Editing a minibinder against a Nocardia wallacei GAF domain-containing protein

Our target is a GAF domain-containing protein from Nocardia wallacei, with this sequence: MSNTMHPEGSPDSHPELCGVCLRLAAAVCDTVPGQPMVGIASIEGGILYAAVASSHRAHLLEEVQLVHLRSPGHDVAAHRRPVLVADLALESQWDAAYRDEMLMLGVRSLYCHPLIPDTDTDTDIEGVVTLYAEHPGTFPVCTGDRLAPFLSTAAGTLHRIHAHRPRQDDWSPLHSIGGGIAF

We start from this 67-residue minibinder: MEEKRLKVAIERLKKFMKRLAKDYGMEDEADEYLEAFESSGPEDYEERYKLILKFWRIVIALYVKEN

Co-folded model of the target and the binder:
């Protein structure tokens, strides 16, 4: 777990979400080789931000995904459908800088999944989980099905966090990413 | 298209670069760059975003070197 890279900047990060991230990372490592890394991004006010990651490196990978305008995480948030990338070295559909940076950081494959609570069919997307791997072809097409209970728990956890913290505008997208939008 | 998205992306990059610089003992270098960026950077948000991405590449390269 990478505590030093949390994007919240607040000392009251949610311990339950950290636990969910670690359990998800463990589950992923039990089902696929290569010790994939996990990042959980939260959607707040229509903006993605990196909420928790399984390591310092995983947190950096989340930030790379989110700083570019076109990336798998943004696609999943917009379309509410998973994205599976078998080999980033062969992809051309997102920003070239995103792809090059991910490759420089050693990532060859990824799986990105929308976090939508199971309690209701019309609930808003709460976030996005991304799994990162150093080897191409790490994630089978059934990855989402295999991880369904962990993904459901992550979605529920974010839903509760969002429901209990709407008045903490200082962890809104502006404050979570440094505020200062006005230049 | 999205002056809001560009503003968010720029601020995200600034915050993250400062955090990484602190972790690696390079706060002075990051502060110097960000001061120049604020005072001399383009007014157009798309051009500002492209400029700060160049610095971001340096940060990524340093991370790779440290690993």
């Amino acid at each position: 777990m990478s505590n030093t890279m949390h994007p919240e900047g607040s000392p009251d990060s949610h311990p339950e979400l950290c636990g969910v991230c670690l359990r998800l990372a463990a589950a992923v490592c039990d089902t696929v080789p290569g010790q994939p890394m996990v990042g959980i991004a939260s959607i707040e006010g229509g903006i993605l931000y990196a909420a928790v990651a399984s390591s310092h490196r995983a947190h950096l990978l989340e930030e790379v995904q989110l700083v570019h305008l076109r990336s798998p995480g943004h696609d999943v948030a917009a379309h509410r459908r998973p994205v599976l990338v078998a080999d980033l070295a062969l992809e051309s559909q997102w920003d070239a800088a995103y792809r090059d940076e991910m490759l420089m950081l050693g990532v060859r494959s990824l799986y990105c999944h929308p976090l939508i609570p199971d309690t209701d069919t019309d609930t808003d997307i709460e976030g996005v989980v991304t799994l990162y791997a150093e080897h191409p072809g790490t994630f089978p097409v059934c990855t989402g099905d295999r991880l369904a209970p962990f993904l459901s728990t992550a979605a529920g956890t974010l839903h509760r966090i969002h429901a209990h913290r709407p008045r903490q505008d200082d962890w809104s997208p502006l404050h979570s990413i440094g505020g200062g939008i006005a230049f | 298209m999205e002056e809001k998205r560009l503003k968010v992306a720029i601020e995200r990059l600034k915050k993250f670069m400062k955090r990484l610089a602190k972790d690696y003992g390079m706060e002075d270098e990051a502060d110097e760059y960000l001061e120049a960026f604020e005072s001399s950077g383009p007014e157009d948000y798309e051009e500002r975003y492209k400029l700060i991405l160049k610095f971001w590449r340096i940060v990524i390269a340093l991370y790779v070197k440290e690993n």

The site centres on a target helix carrying H59, L60, E63, V64, L66 and V67, followed by loop residues H68 and L69. Beside it lie a strand with I47 and L48 and a helical stretch with A97, D100, E101, M104 and L105. The binder meets these with its first and third helices. Every structure and outcome here is computed, and none is measured. Each trial is compared with the best design so far, which we call the baseline.

We begin with F to R at position 16 and A to L at position 61. This variant's predicted binding parallels the baseline. In the first helix, F16 lies against the target's L60 and E63, whereas R16 gives up L60 and forms a salt bridge with E63. In the third, L61 reaches the target's M104, which alanine only grazes. The pose shifts, perhaps trading one kind of contact for another, and we keep the starting design.

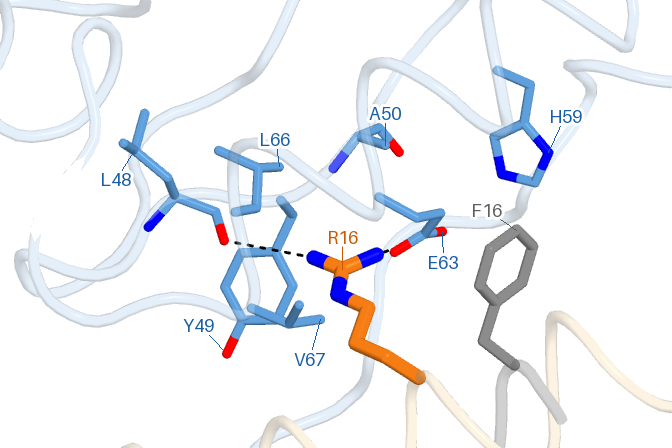
F to R at position 16 near the target's H59, E63, L66 and V67, with the old side chain gray, the new one orange and target residues blue. Each close-up shows one of several predicted models, with close polar atoms joined by dashes; some don't hold up in repeat predictions, and the text doesn't count them.

Next come L to F at position 53 and R to K at position 57, both in the third helix. With these present, the modelled grip is about the same. The larger F53 keeps leucine's contact with the target's H68 and adds A97, while K57, like the arginine, stays at the fringe. The pose moves, and the baseline stays.

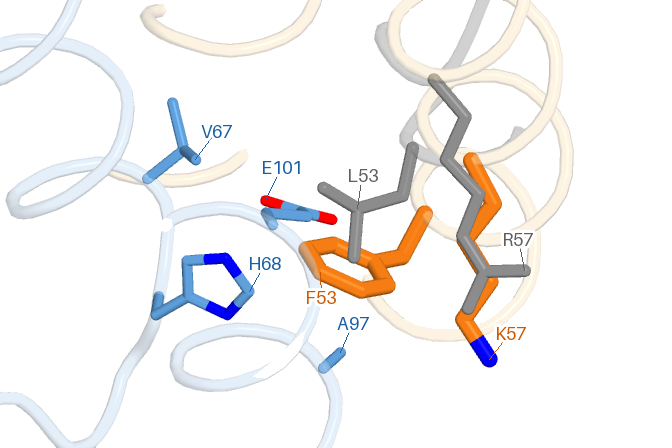
L to F at position 53 and R to K at position 57, with the target's V67, H68, A97 and E101.

After R to N at position 19 and R to M at position 57, predicted affinity stands level with the baseline. Neither side chain at 19, in the first helix, makes a steady contact. Methionine settles against the target's A97, a natural nonpolar partner, but the binder's R5 loses its hydrogen bond to the backbone of target L69. Neither edit is kept.

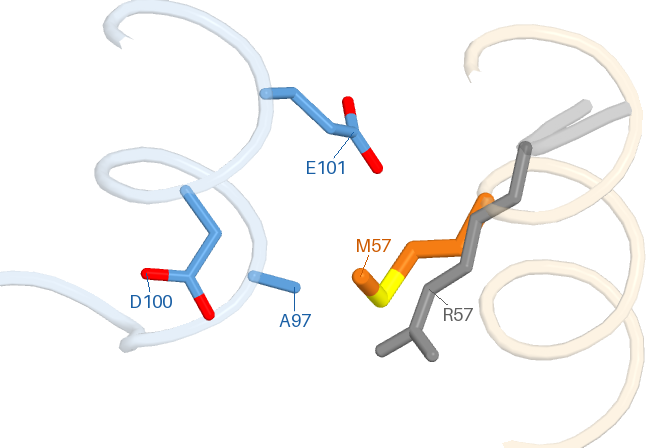
R to M at position 57, with the target's A97, D100 and E101.

Under Y to F at position 24, computed affinity goes up. This removes a hydroxyl from the first helix, and neither ring touches the target steadily. The pose shifts, so the effect may be indirect, but the contacts do not explain it. F24 joins the baseline.

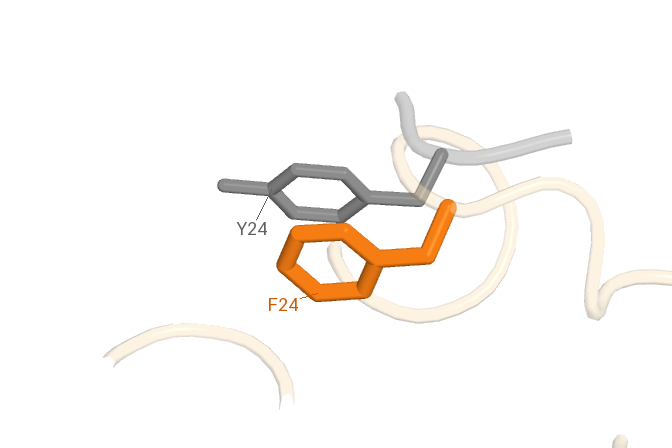
Y to F at position 24, with the old binder laid onto the new pose and no target residue close enough to draw.

For W to L at position 56 and I to V at position 60, the predicted verdict is an equivalent binder. W56, in the third helix, rests on the target's V67 and E101 and hydrogen-bonds to E101. Leucine cannot make that bond and only skims the surface. V60, a turn along, keeps E101 and adds target L105, which may help compensate. We keep the baseline.

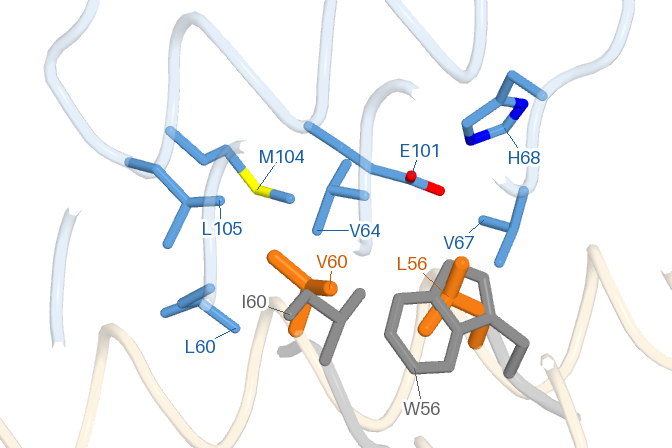
I to V at position 60 and W to L at position 56, with the target's V64, V67, E101 and L105.

Now take Y to W at position 49 and V to L at position 64. The variant's predicted binding falls far short of the baseline, and no reliable complex emerges. In the baseline's third helix, Y49 hydrogen-bonds to the target backbone at V67 and L69, and V64 nestles against target M104 and L105. Tryptophan lacks the hydroxyl and leucine is bulkier than valine, so either could spoil the fit.

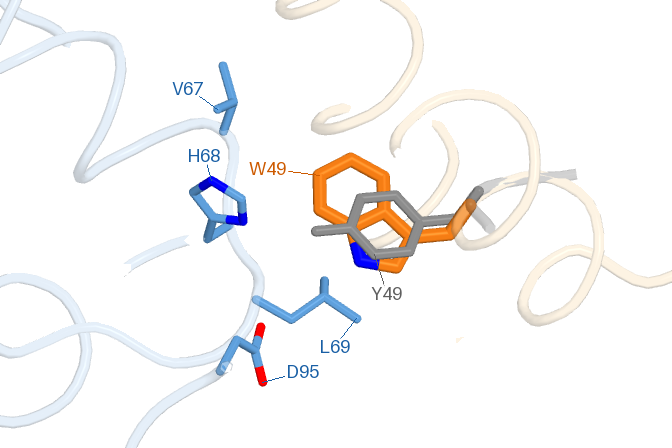
Y to W at position 49, with the variant laid onto the earlier pose beside the target's V67, H68 and L69.

With R to K at position 5, the binder's hold is expected to loosen. Near the start of the first helix, arginine leans on the target's L69, while lysine only brushes I47 and L69. The charge is unchanged, so the cost in this setting plausibly comes from lost contact. The baseline keeps R5.

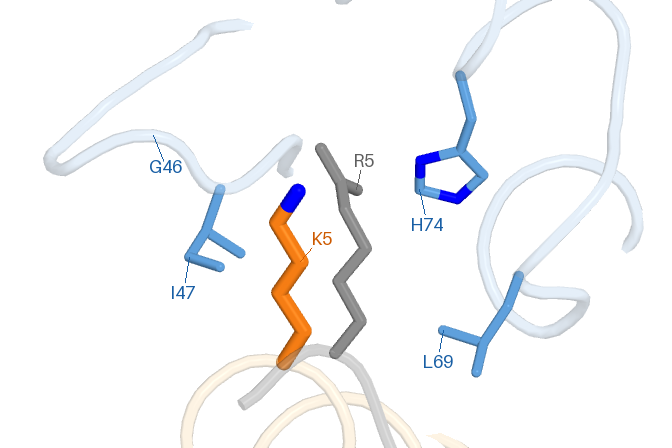
R to K at position 5, with the target's G46, I47, L69 and H74.

Predicted affinity after V to I at position 8 and R to I at position 12 stands far below the baseline, with no dependable placement of the binder. In the first helix, V8 touches the target's I47, and R12 hydrogen-bonds to the target backbone at L48 and L66. Isoleucine's side chain cannot make such bonds, a likely problem, though the extra bulk at 8 could also matter.

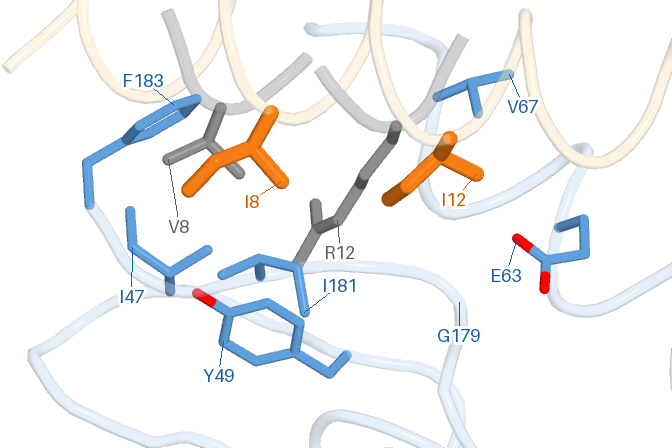
R to I at position 12 and V to I at position 8, with the target's I47, Y49, E63 and V67.

Under L to V at position 13 and Y to N at position 49, computed affinity drops steeply, and the binding geometry becomes uncertain. The binder's L13, in the first helix, covers target V67, and its Y49 reaches the backbone there. Both replacements are shorter and may fail to span the gap, but we cannot separate their effects.

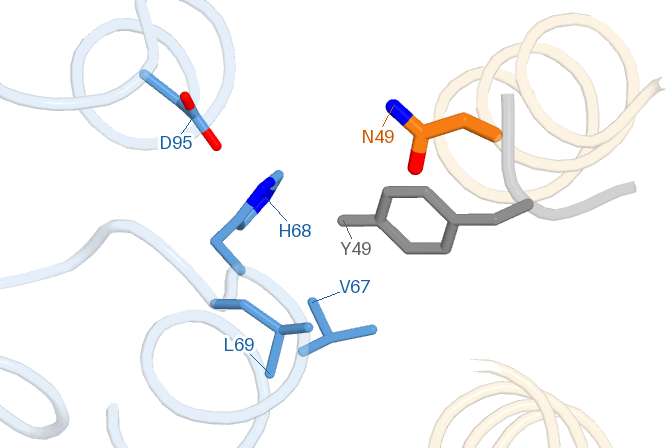
Y to N at position 49, with the target's V67, H68, L69 and D95.

For K to L at position 15 and I to K at position 60, the prediction is a badly impaired binder without a trustworthy pose. The baseline's K15 touches target L174 from the first helix, and its I60 touches target E101. Lysine might seem a good partner for that glutamate, but it also brings charge near the target's nonpolar L60, V64 and L105. Either edit could be responsible.

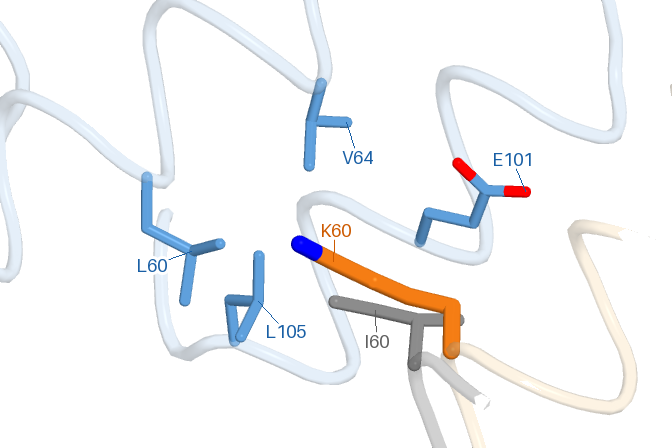
I to K at position 60, with the target's L60, V64, E101 and L105.

The variant with Y to M at position 63 underperforms the baseline in predicted binding. Near the end of the third helix, tyrosine spans the target's L60 and L105. Methionine keeps only L60, and the pose shifts. A broad ring seems to cover these leucines better than a thin, flexible chain, and Y63 stays.

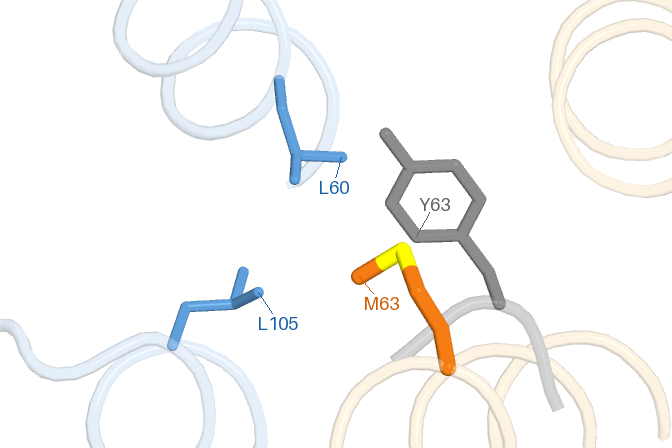
Y to M at position 63, with the target's L60 and L105.

With L to E at position 13 and L to A at position 53, the modelled hold loosens greatly, leaving no credible docking. The two leucines normally sit against the target's V67 and H68, respectively. Glutamate puts a charge beside a hydrophobic residue, and alanine removes most of a side chain. Both are plausible causes.

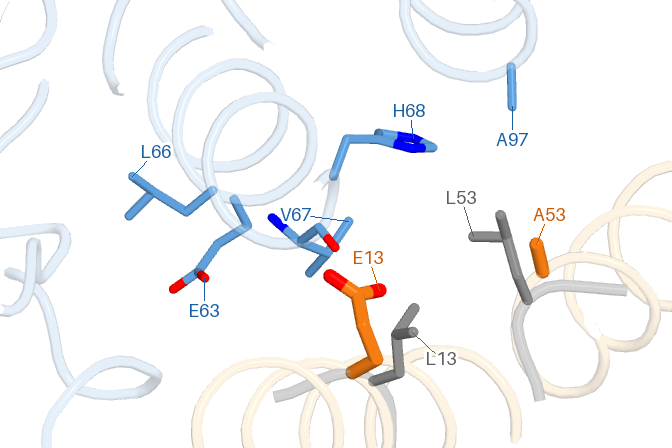
L to E at position 13 and L to A at position 53, with the variant laid onto the earlier pose beside the target's L66, V67, H68 and A97.

After W to F at position 56, predicted affinity stands below the baseline. Phenylalanine still meets the target's V67 and E101 but lacks the indole NH that bonds to E101. That bond probably helps, although the earlier variant with L56 and V60 held level without it. We keep W56.

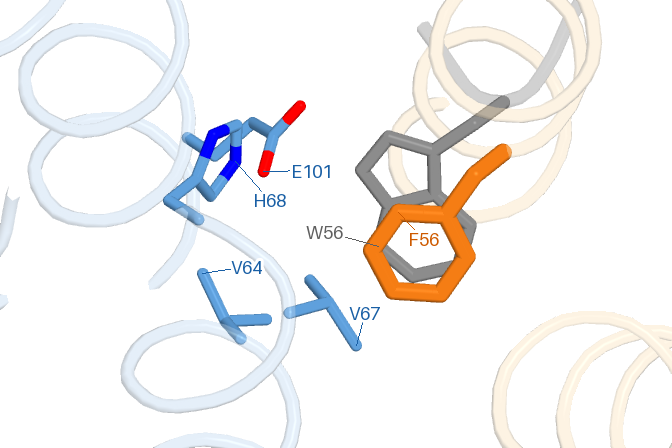
W to F at position 56, with the target's V64, V67, H68 and E101.

Under L to V at position 6 and I to V at position 60, computed affinity rises sharply. V6, in the first helix, keeps the contact with target L69, while V60 only grazes target E101 and M104. Elsewhere, the binder's F16 gains target L66 and its R19 reaches H59 and E63, though W56 no longer rests against E101. Smaller side chains may let the helices seat better, but neither edit is tested alone. Both join the baseline.

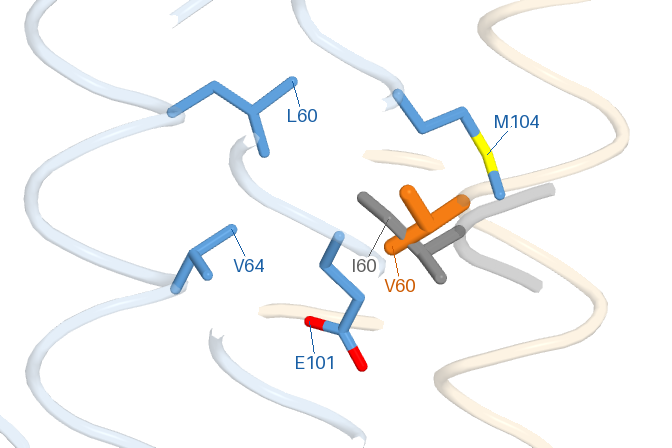
I to V at position 60, with the target's L60, V64, E101 and M104.

For F to Q at position 16 and W to L at position 56, the predicted verdict is a much poorer binder that cannot be placed with confidence. F16 now covers the target's E63, L66 and V67, and W56 covers L60, V64 and V67. Each ring was replaced earlier in a pair that held level, so losing both, or losing either from this baseline, may be what hurts.

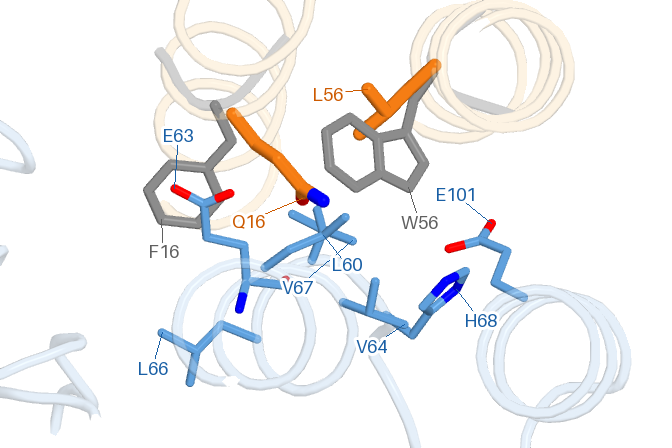
F to Q at position 16 and W to L at position 56, with the variant laid onto the earlier pose beside the target's L60, E63, V64, V67 and E101.

The variant with R to K at position 19 is predicted to bind far more weakly than the baseline. R19 now lies against the target's H59 and forms a salt bridge with E63. Lysine loses the bridge and hardly reaches H59, while the binder's F16 slips off L66 and V67. Arginine's reach seems to matter once it is engaged, which would explain why asparagine was tolerated earlier. R19 stays.

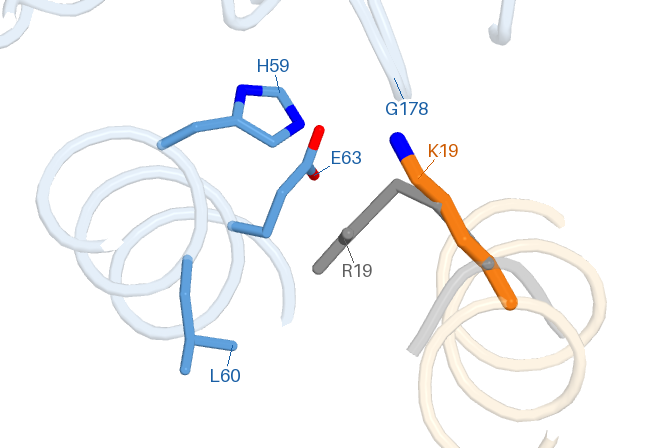
R to K at position 19, with the target's H59, L60, E63 and G178.

With R to A at position 57, the hold is expected to weaken greatly. In this baseline, R57 touches the target's A97 and forms a salt bridge with D100, and alanine does neither. The pose shifts, and the binder's R5 and R12 lose their hydrogen bonds to the target backbone. Since lysine and methionine were tolerated in earlier pairs, length may matter as well as charge. We keep R57.

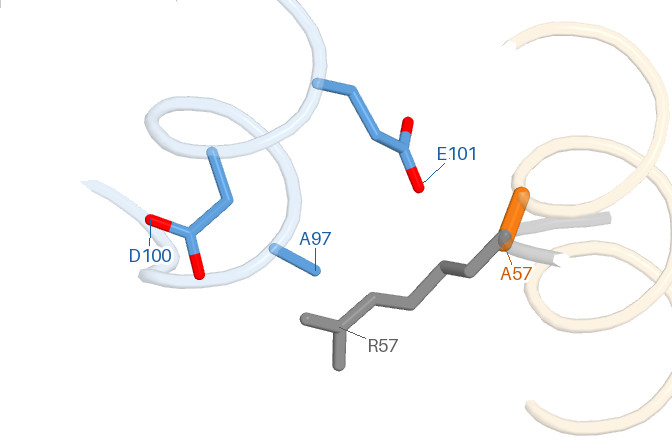
R to A at position 57, with the target's A97, D100 and E101.

Predicted affinity after R to K at position 5 and R to Q at position 12 stands above the baseline. K5 gives up a hydrogen bond to the backbone of target L69 and lies along I47, while the binder's M1 and A9 pick up L69. Q12 loses L66 but keeps the backbone bond to L48, suggesting that a neutral donor suffices. Lysine at 5 did worse alone on an earlier baseline, so its effect seems to depend on context. Both edits are kept.

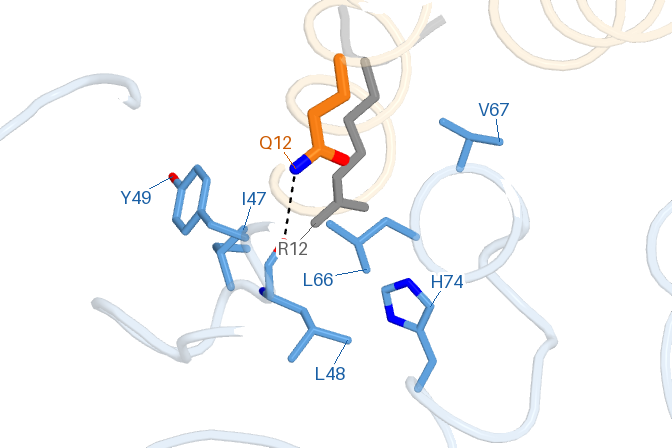
R to Q at position 12, with the target's I47, L48, L66 and V67.

That gives us the best design overall, with a confidently modelled interface and predicted binding far better than the start. It carries K5, V6, Q12, F24 and V60: MEEKKVKVAIEQLKKFMKRLAKDFGMEDEADEYLEAFESSGPEDYEERYKLILKFWRIVVALYVKEN

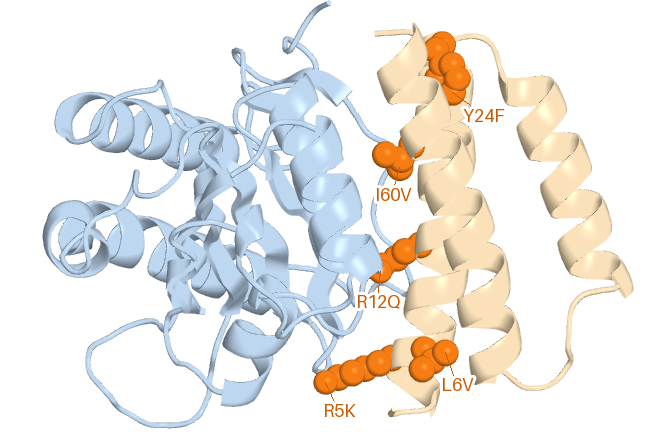
The final complex, with the target pale blue, the binder pale orange and the side chains that differ from the start as orange spheres.

So what does this target want? Along the binder's first helix, the predictions favor compact nonpolar residues at 6 and 8 for the target's L69 and I47, a hydrogen-bond donor at 12 for the L48 backbone, leucine at 13 and phenylalanine at 16 over V67, and arginine at 19 for E63. They also favor phenylalanine at 24, away from the interface.

Along the third helix, they favor tyrosine at 49 for the target backbone at V67 and L69, a sizeable hydrophobic residue at 53 for H68, tryptophan at 56 for V67 and E101, and a long side chain at 57 near A97 and D100. Valines at 60 and 64 and tyrosine at 63 suit the patch formed by the target's L60, M104 and L105.

The predictions argue against shortening an engaged R19 or R57 and against giving up the ring at 63. More tentatively, since the evidence comes from paired edits, avoid replacing Y49, making 12 nonpolar, putting charge at 13 or 60, or removing the rings at 16 and 56 together.